Side-chain replacements in a minibinder against a putative pre-16S rRNA nuclease

The target was the putative pre-16S rRNA nuclease of Bacillus subtilis.

Target sequence: MRILGLDLGTKTLGVALSDEMGWTAQGIETIKINEAEGDYGLSRLSELIKDYTIDKIVLGFPKNMNGTVGPRGEASQTFAKVLETTYNVPVVLWDERLTTMAAEKMLIAADVSRQKRKKVIDKMAAVMILQGYLDSLN

Starting binder sequence: EEQDEAIAALLEKLIQTQEVLKKPLGRLRRARRRFPRFRRRYRRLEAIVERMQRRAKREFERAVKEVLAQ

In silico complex, binder last:
Amino acid sequence: MRILGLDLGTKTLGVALSDEMGWTAQGIETIKINEAEGDYGLSRLSELIKDYTIDKIVLGFPKNMNGTVGPRGEASQTFAKVLETTYNVPVVLWDERLTTMAAEKMLIAADVSRQKRKKVIDKMAAVMILQGYLDSLN
Amino acid sequence: EEQDEAIAALLEKLIQTQEVLKKPLGRLRRARRRFPRFRRRYRRLEAIVERMQRRAKREFERAVKEVLAQ
């Protein structure tokens, strides 16, 4: 039984999956989507997860630095409803700001340039969202 | 692009290692507060876990710098 982690962007849907024990998150795929045209990649997502039993979905919840909800956060809230209806599992919105800050610090300590840090963090967004949630389950 | 993928994979492993170590460390810290007669024993175990965390971080930094040098 697995927990699915998702990062909704305008052109991509990041996908991560937990191990069977719910301890670690692993990145699976970045699906190309087109939010502006209503294509959220659900056909591909369903294909990726068909062989697993998904107990829960964790969806990234982007907020402004002051903690308020902006357009991307509203898009995530709307998508959460679509996911609940489509897959009939609970969807948790997860604030990723602390995990992203921690990852940034680790990359700075390794002397990764600002431009590369952004690219690496963007590639890992779904993993970081899911891992942050898994850690909260103490 | 290939460097970015390699760095992302290394960071993923570090994050997974650090999170696996958080739970036992938290349990040890709670036990130390709850059972003061065993405080030194728990502190020694905490130090072992904390060293594992620092080692993983140093190995990550070394590996990333090696990728960047290529």

All structures and binding changes described here were computational predictions rather than measurements.

The first mutant carried A8->L/E12->L/F60->V. In the starting binder, A8 lay against target M124, E12 touched target V127 and hydrogen-bonded to the backbone of target G27, and F60 met target M106. Predicted binding worsened greatly. The mutant could not be placed on the target with confidence, so no single replacement could be blamed, and the starting binder remained the working design.

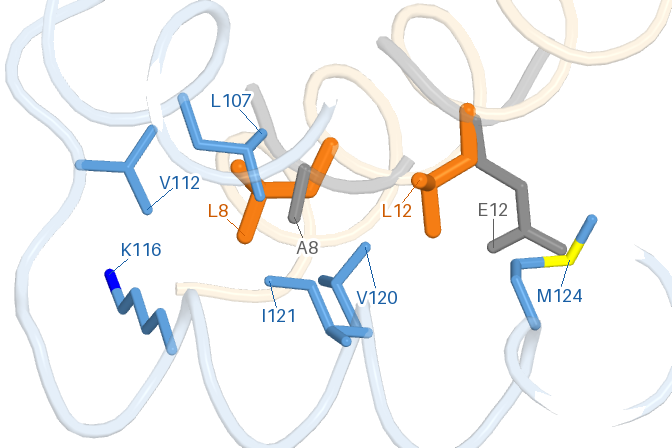
E12->L and A8->L are shown near target V120 and M124, with the old binder laid onto the new pose, old side chains in gray, new ones in orange and target residues in blue. Throughout, dashed lines are the polar contacts of just the one model drawn; the text follows the consensus of the predictions, so the two can differ.

L11->F/L14->V/Q16->S altered the first helix, where L11 contacted target M106, L107 and M124, L14 touched target M106, and Q16 met target T24 and hydrogen-bonded to the backbone of target A25. The change seemed to hurt modelled binding severely. F11 reached target A103, V120 and M128 but left L107, V14 kept its partner, and S16 lost the hydrogen bond. Either the bulky ring or the short serine may have been responsible.

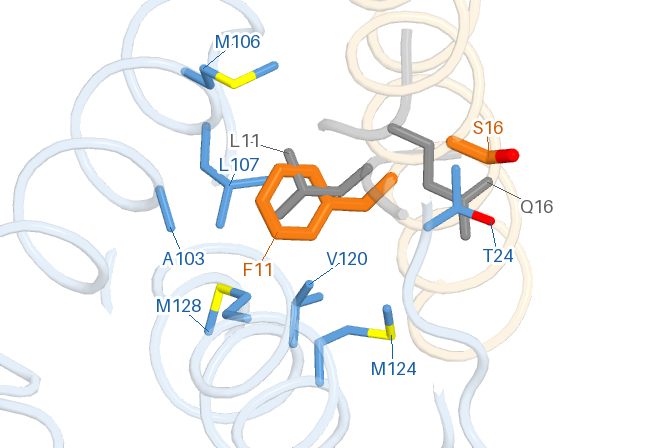
L11->F and Q16->S are shown with target T24, M106, L107 and M124.

V20->I enlarged a residue that only grazed target T24. This binder roughly matched the working design in predicted affinity and was not kept. I20 rested more fully on T24, apparently to little benefit.

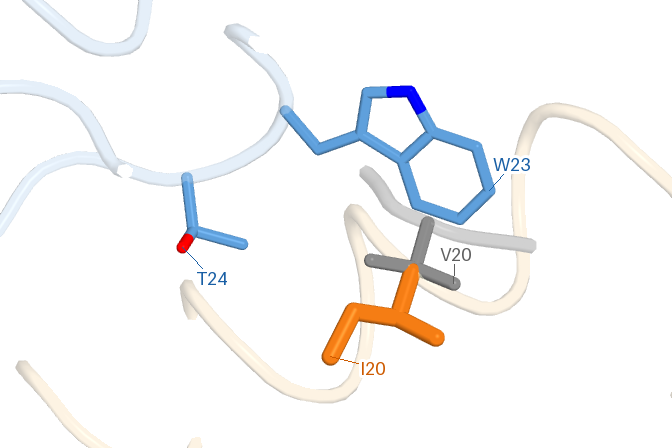
V20->I is shown beside target W23 and T24.

In Q16->Y/E19->Q/F60->T, the original residues touched target T24 and A25, Q131 and D135, and M106, respectively. Computed binding fell sharply. Q19 hydrogen-bonded to target Q131 and D135, but the bonds to the target backbone at A25 and G27 disappeared, and T60 scarcely reached target M106. These losses probably outweighed any gain.

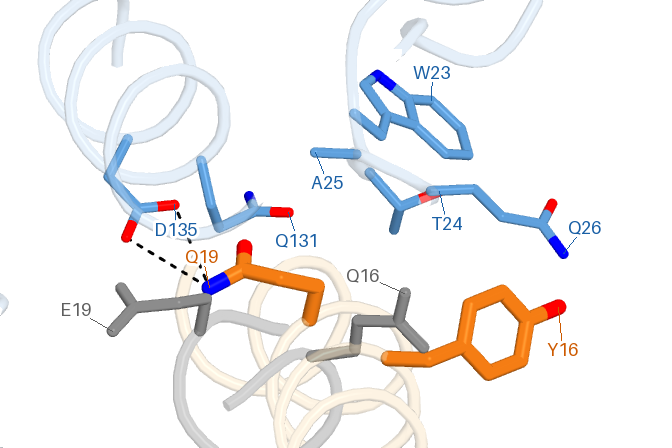
E19->Q and Q16->Y are shown with target T24, A25, Q131 and D135.

E5->S/V64->M/K65->F involved both helices. E5 had leaned on target K123, V64 and K65 on target A110, and K65 had formed a salt bridge with target D111. The change appeared very damaging to predicted binding. No reliable placement emerged, leaving the cause unresolved.

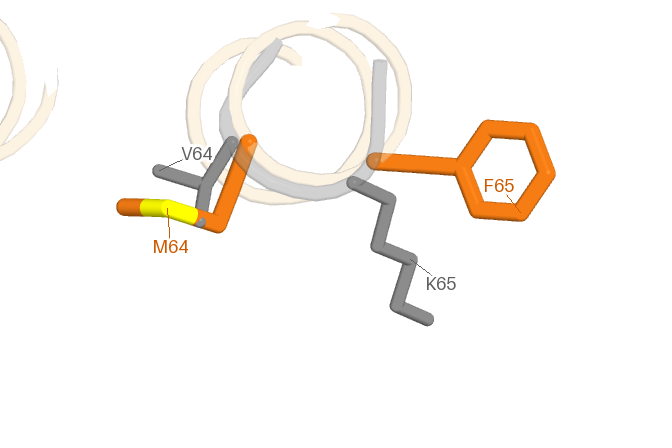
K65->F and V64->M are shown with the old binder laid onto the new pose.

Before the replacements K23->R/F38->H/E61->I, K23 brushed target N138, the loop residue F38 had no lasting partner, and E61 lay on target A109 and A110. The mutant was predicted to bind about as well as the working design and was set aside. R23 met target W23 and I61 added target M106, while L11 lost target M106 and L107 and E12 lost its backbone bond. Gains and losses may have cancelled.

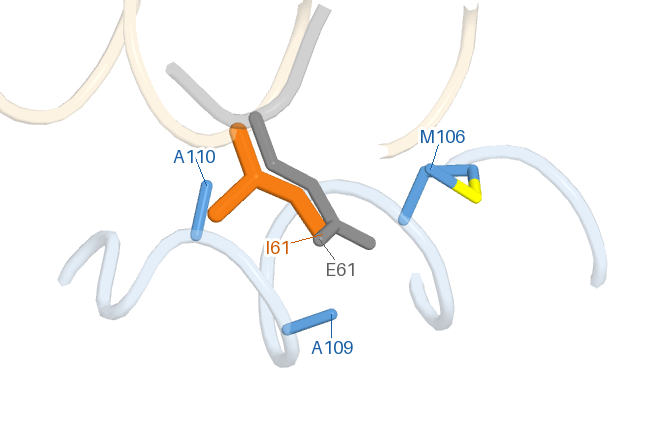
E61->I is shown with target M106, A109 and A110.

K65->Y alone replaced the lysine that touched target A110 and paired with target D111. Predicted binding held, and the working design was unchanged. Y65 made no persistent contact, suggesting that the salt bridge was dispensable, although new contacts from binder K23 and F60 may have compensated.

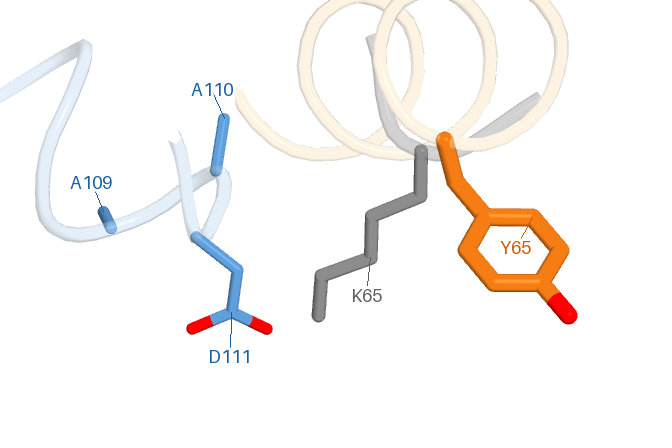
K65->Y is shown near target A109, A110 and D111.

Q3->W replaced a glutamine hydrogen-bonded to target K116. The change seemed to do little to modelled affinity and was not retained. W3 lay against target K116 and K119, and the salt bridge of binder D4 moved from target K116 to K123. These flexible lysines appeared to accept several arrangements.

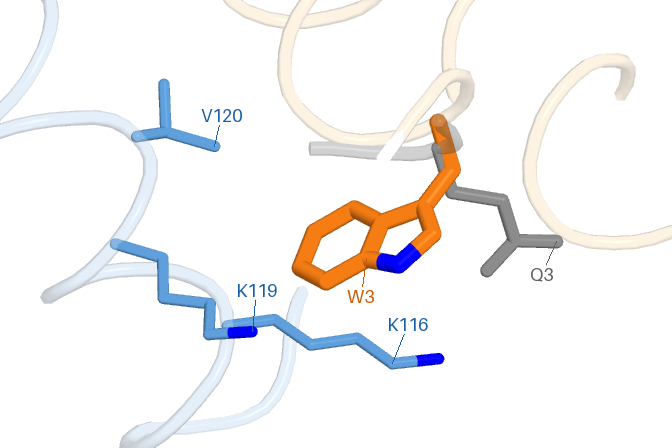
Q3->W is shown with target K116, K119 and V120.

L11->M changed the leucine lodged among target M106, L107 and M124. The resulting binder came out about level with the working design in the prediction, so leucine stayed. M11 kept those partners and added target A103, though binder L14 lost target M106. A flexible hydrophobic chain of similar size seemed to suit this nonpolar patch equally well.

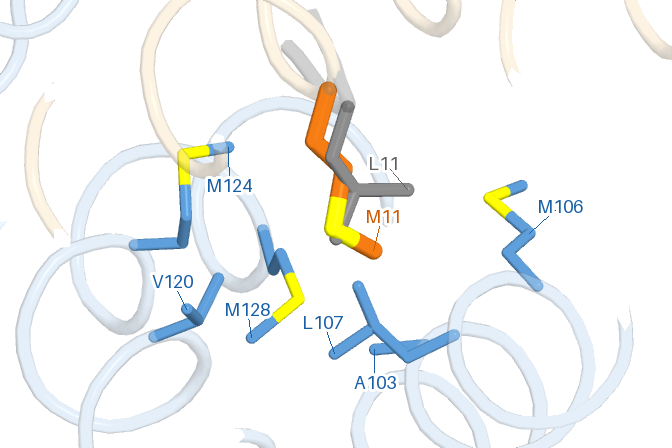
L11->M is shown among target A103, M106, L107 and M124.

A8->Y put a ring where a methyl group had met target M124. Predicted binding worsened. Y8 touched target K123 as well as M124, while binder D4 and E5 lost their packing against K123. The ring probably crowded a place where the helix approached the target closely.

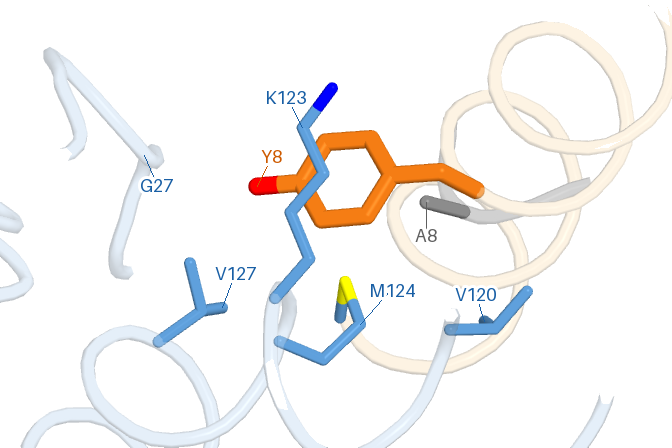
A8->Y is shown with target K123, M124 and V127.

D4->E lengthened an acidic residue that formed a salt bridge with target K116 and touched target K119 and K123. The change seemed to help predicted binding, and the mutant became the working design. E4 retained those contacts and also reached target V120. Its extra methylene plausibly added nonpolar contact while keeping a negative charge among the lysines.

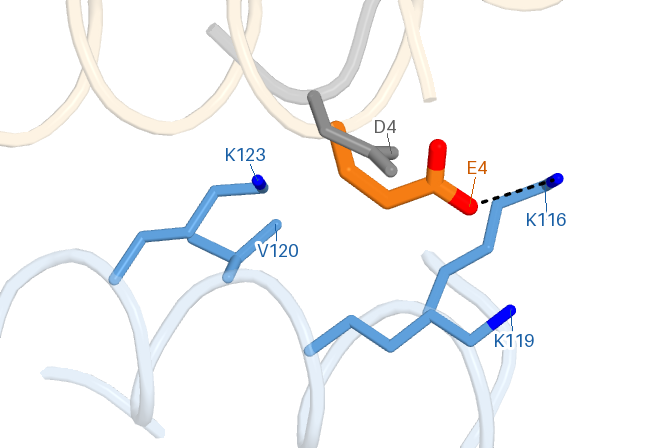
D4->E is shown with target K116, K119, V120 and K123.

L14->W/E19->N/K23->T was made on this background, in which L14 touched target M106, E19 lay on target Q131 near D135, and K23 met target W23. The mutant was predicted to underperform the working design. W14 stayed on M106 and N19 hydrogen-bonded to target Q131 and the W23 backbone, but T23 no longer packed against W23, and binder L11 lost M106. The lost packing may have been the cost, though no replacement was tested separately.

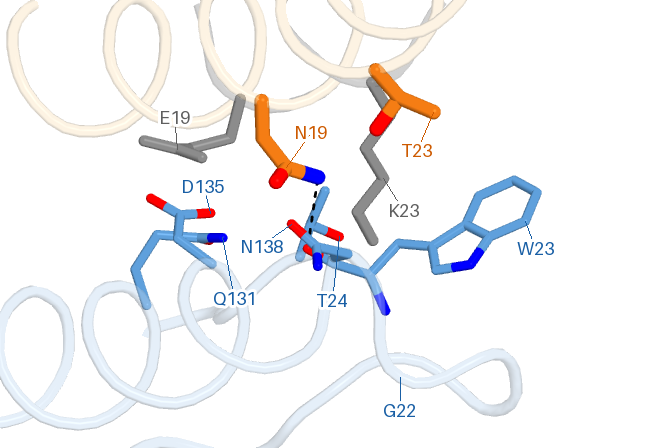
E19->N and K23->T are shown with target W23, T24, Q131 and N138.

E19->G removed the side chain that touched target Q131 and held a negative charge close to target D135. Computed binding improved, and the replacement joined E4 in the working design. G19 barely reached either residue, while binder E12 gained target M124, I15 gained target M128, and E4 lost its salt bridge. Relief of charge repulsion was a likely reason. Glutamine and asparagine had also removed the charge, but their accompanying replacements could have masked a benefit.

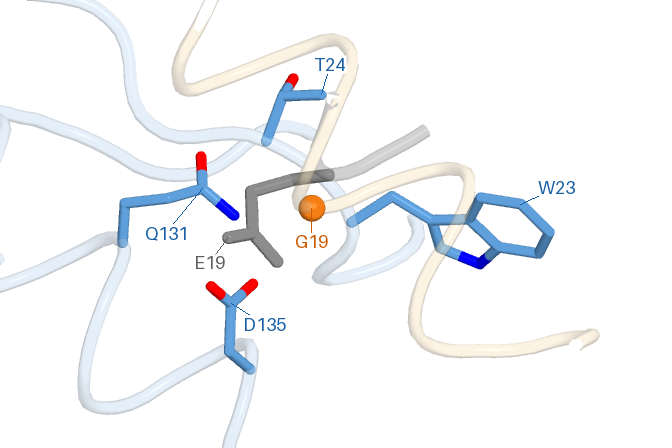
E19->G is shown with target W23, T24, Q131 and D135.

A8->N introduced an amide in place of the alanine resting on target M124. The change appeared to hurt modelled binding and was dropped. N8 added target V120, but binder E4 lost its packing on target K116 and V120, and L11 lost target L107. As with tyrosine, a larger residue here seemed to unsettle its neighbours.

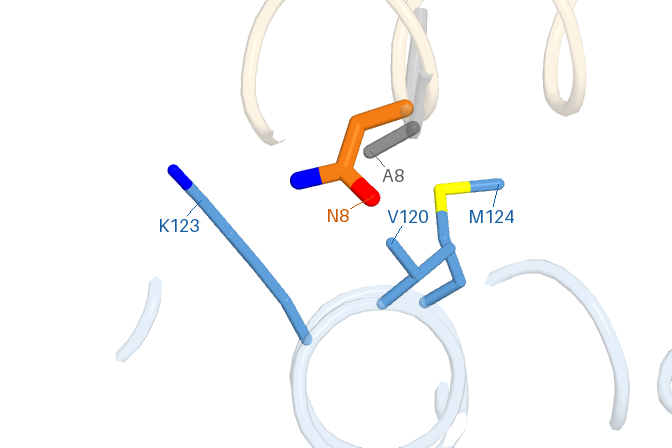
A8->N is shown with target V120, K123 and M124.

In I15->L/P24->I/R27->L, binder I15 had contacted target M128 and Q131, whereas binder P24 and R27 had no stable partners on the target. The mutant was predicted to outbind the working design and succeeded it. L15 only skimmed target M106, M124, M128 and Q131, and I24 and L27 still made no lasting contact, but binder K23 gained hydrogen bonds to target N138 and the backbone of target L134. Removing a proline may have regularised the helix beside K23, although the contacts did not reveal which replacement mattered.

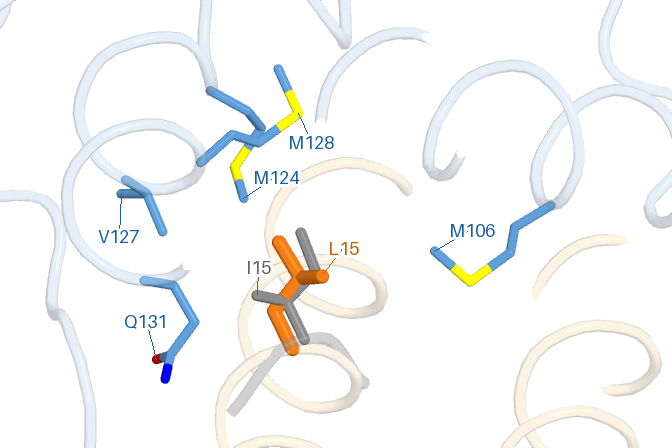
I15->L is shown with target M106, M124, M128 and Q131.

The best design overall thus carried D4->E/I15->L/E19->G/P24->I/R27->L. Its interface was modelled with confidence, and its predicted binding was far better than that of the starting binder.

Final binder sequence: EEQEEAIAALLEKLLQTQGVLKKILGLLRRARRRFPRFRRRYRRLEAIVERMQRRAKREFERAVKEVLAQ

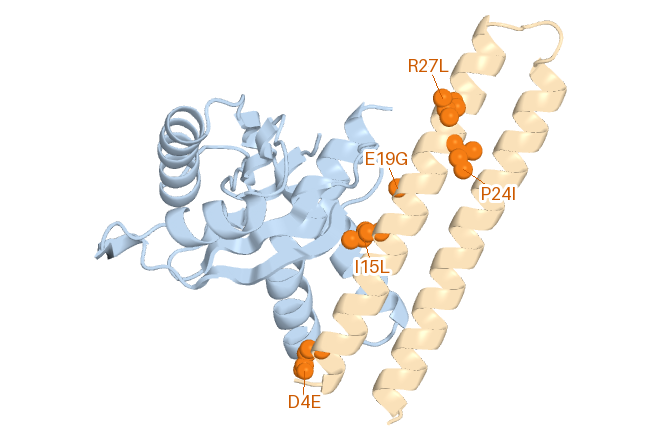
The whole final complex is shown with the target in pale blue, the binder in pale orange and the side chains that differ from the start as orange spheres.

Taken together, the predictions favored a binder whose first helix carried most of the interface. They preferred glutamate to aspartate at position 4, beside target K116, K119 and V120, and a small alanine at position 8 against target M124. Leucine or methionine served at position 11, and glycine outperformed glutamate at position 19 near target D135. Leucine at 15, isoleucine at 24 and leucine at 27 were favored as a set. In the best design, binder E12 and Q16 hydrogen-bonded to the target backbone at G27 and A25, binder K23 engaged target W23, L134 and N138, and the hydrophobic binder residues L14, F60 and V64 covered target M106 and A110, although none of these positions was varied alone. Binder positions 3, 20 and 65 tolerated the single replacements tried. The predictions argued against larger residues at position 8, a negative charge facing target D135, and combinations that gave up the backbone hydrogen bond of Q16 or the ring of F60.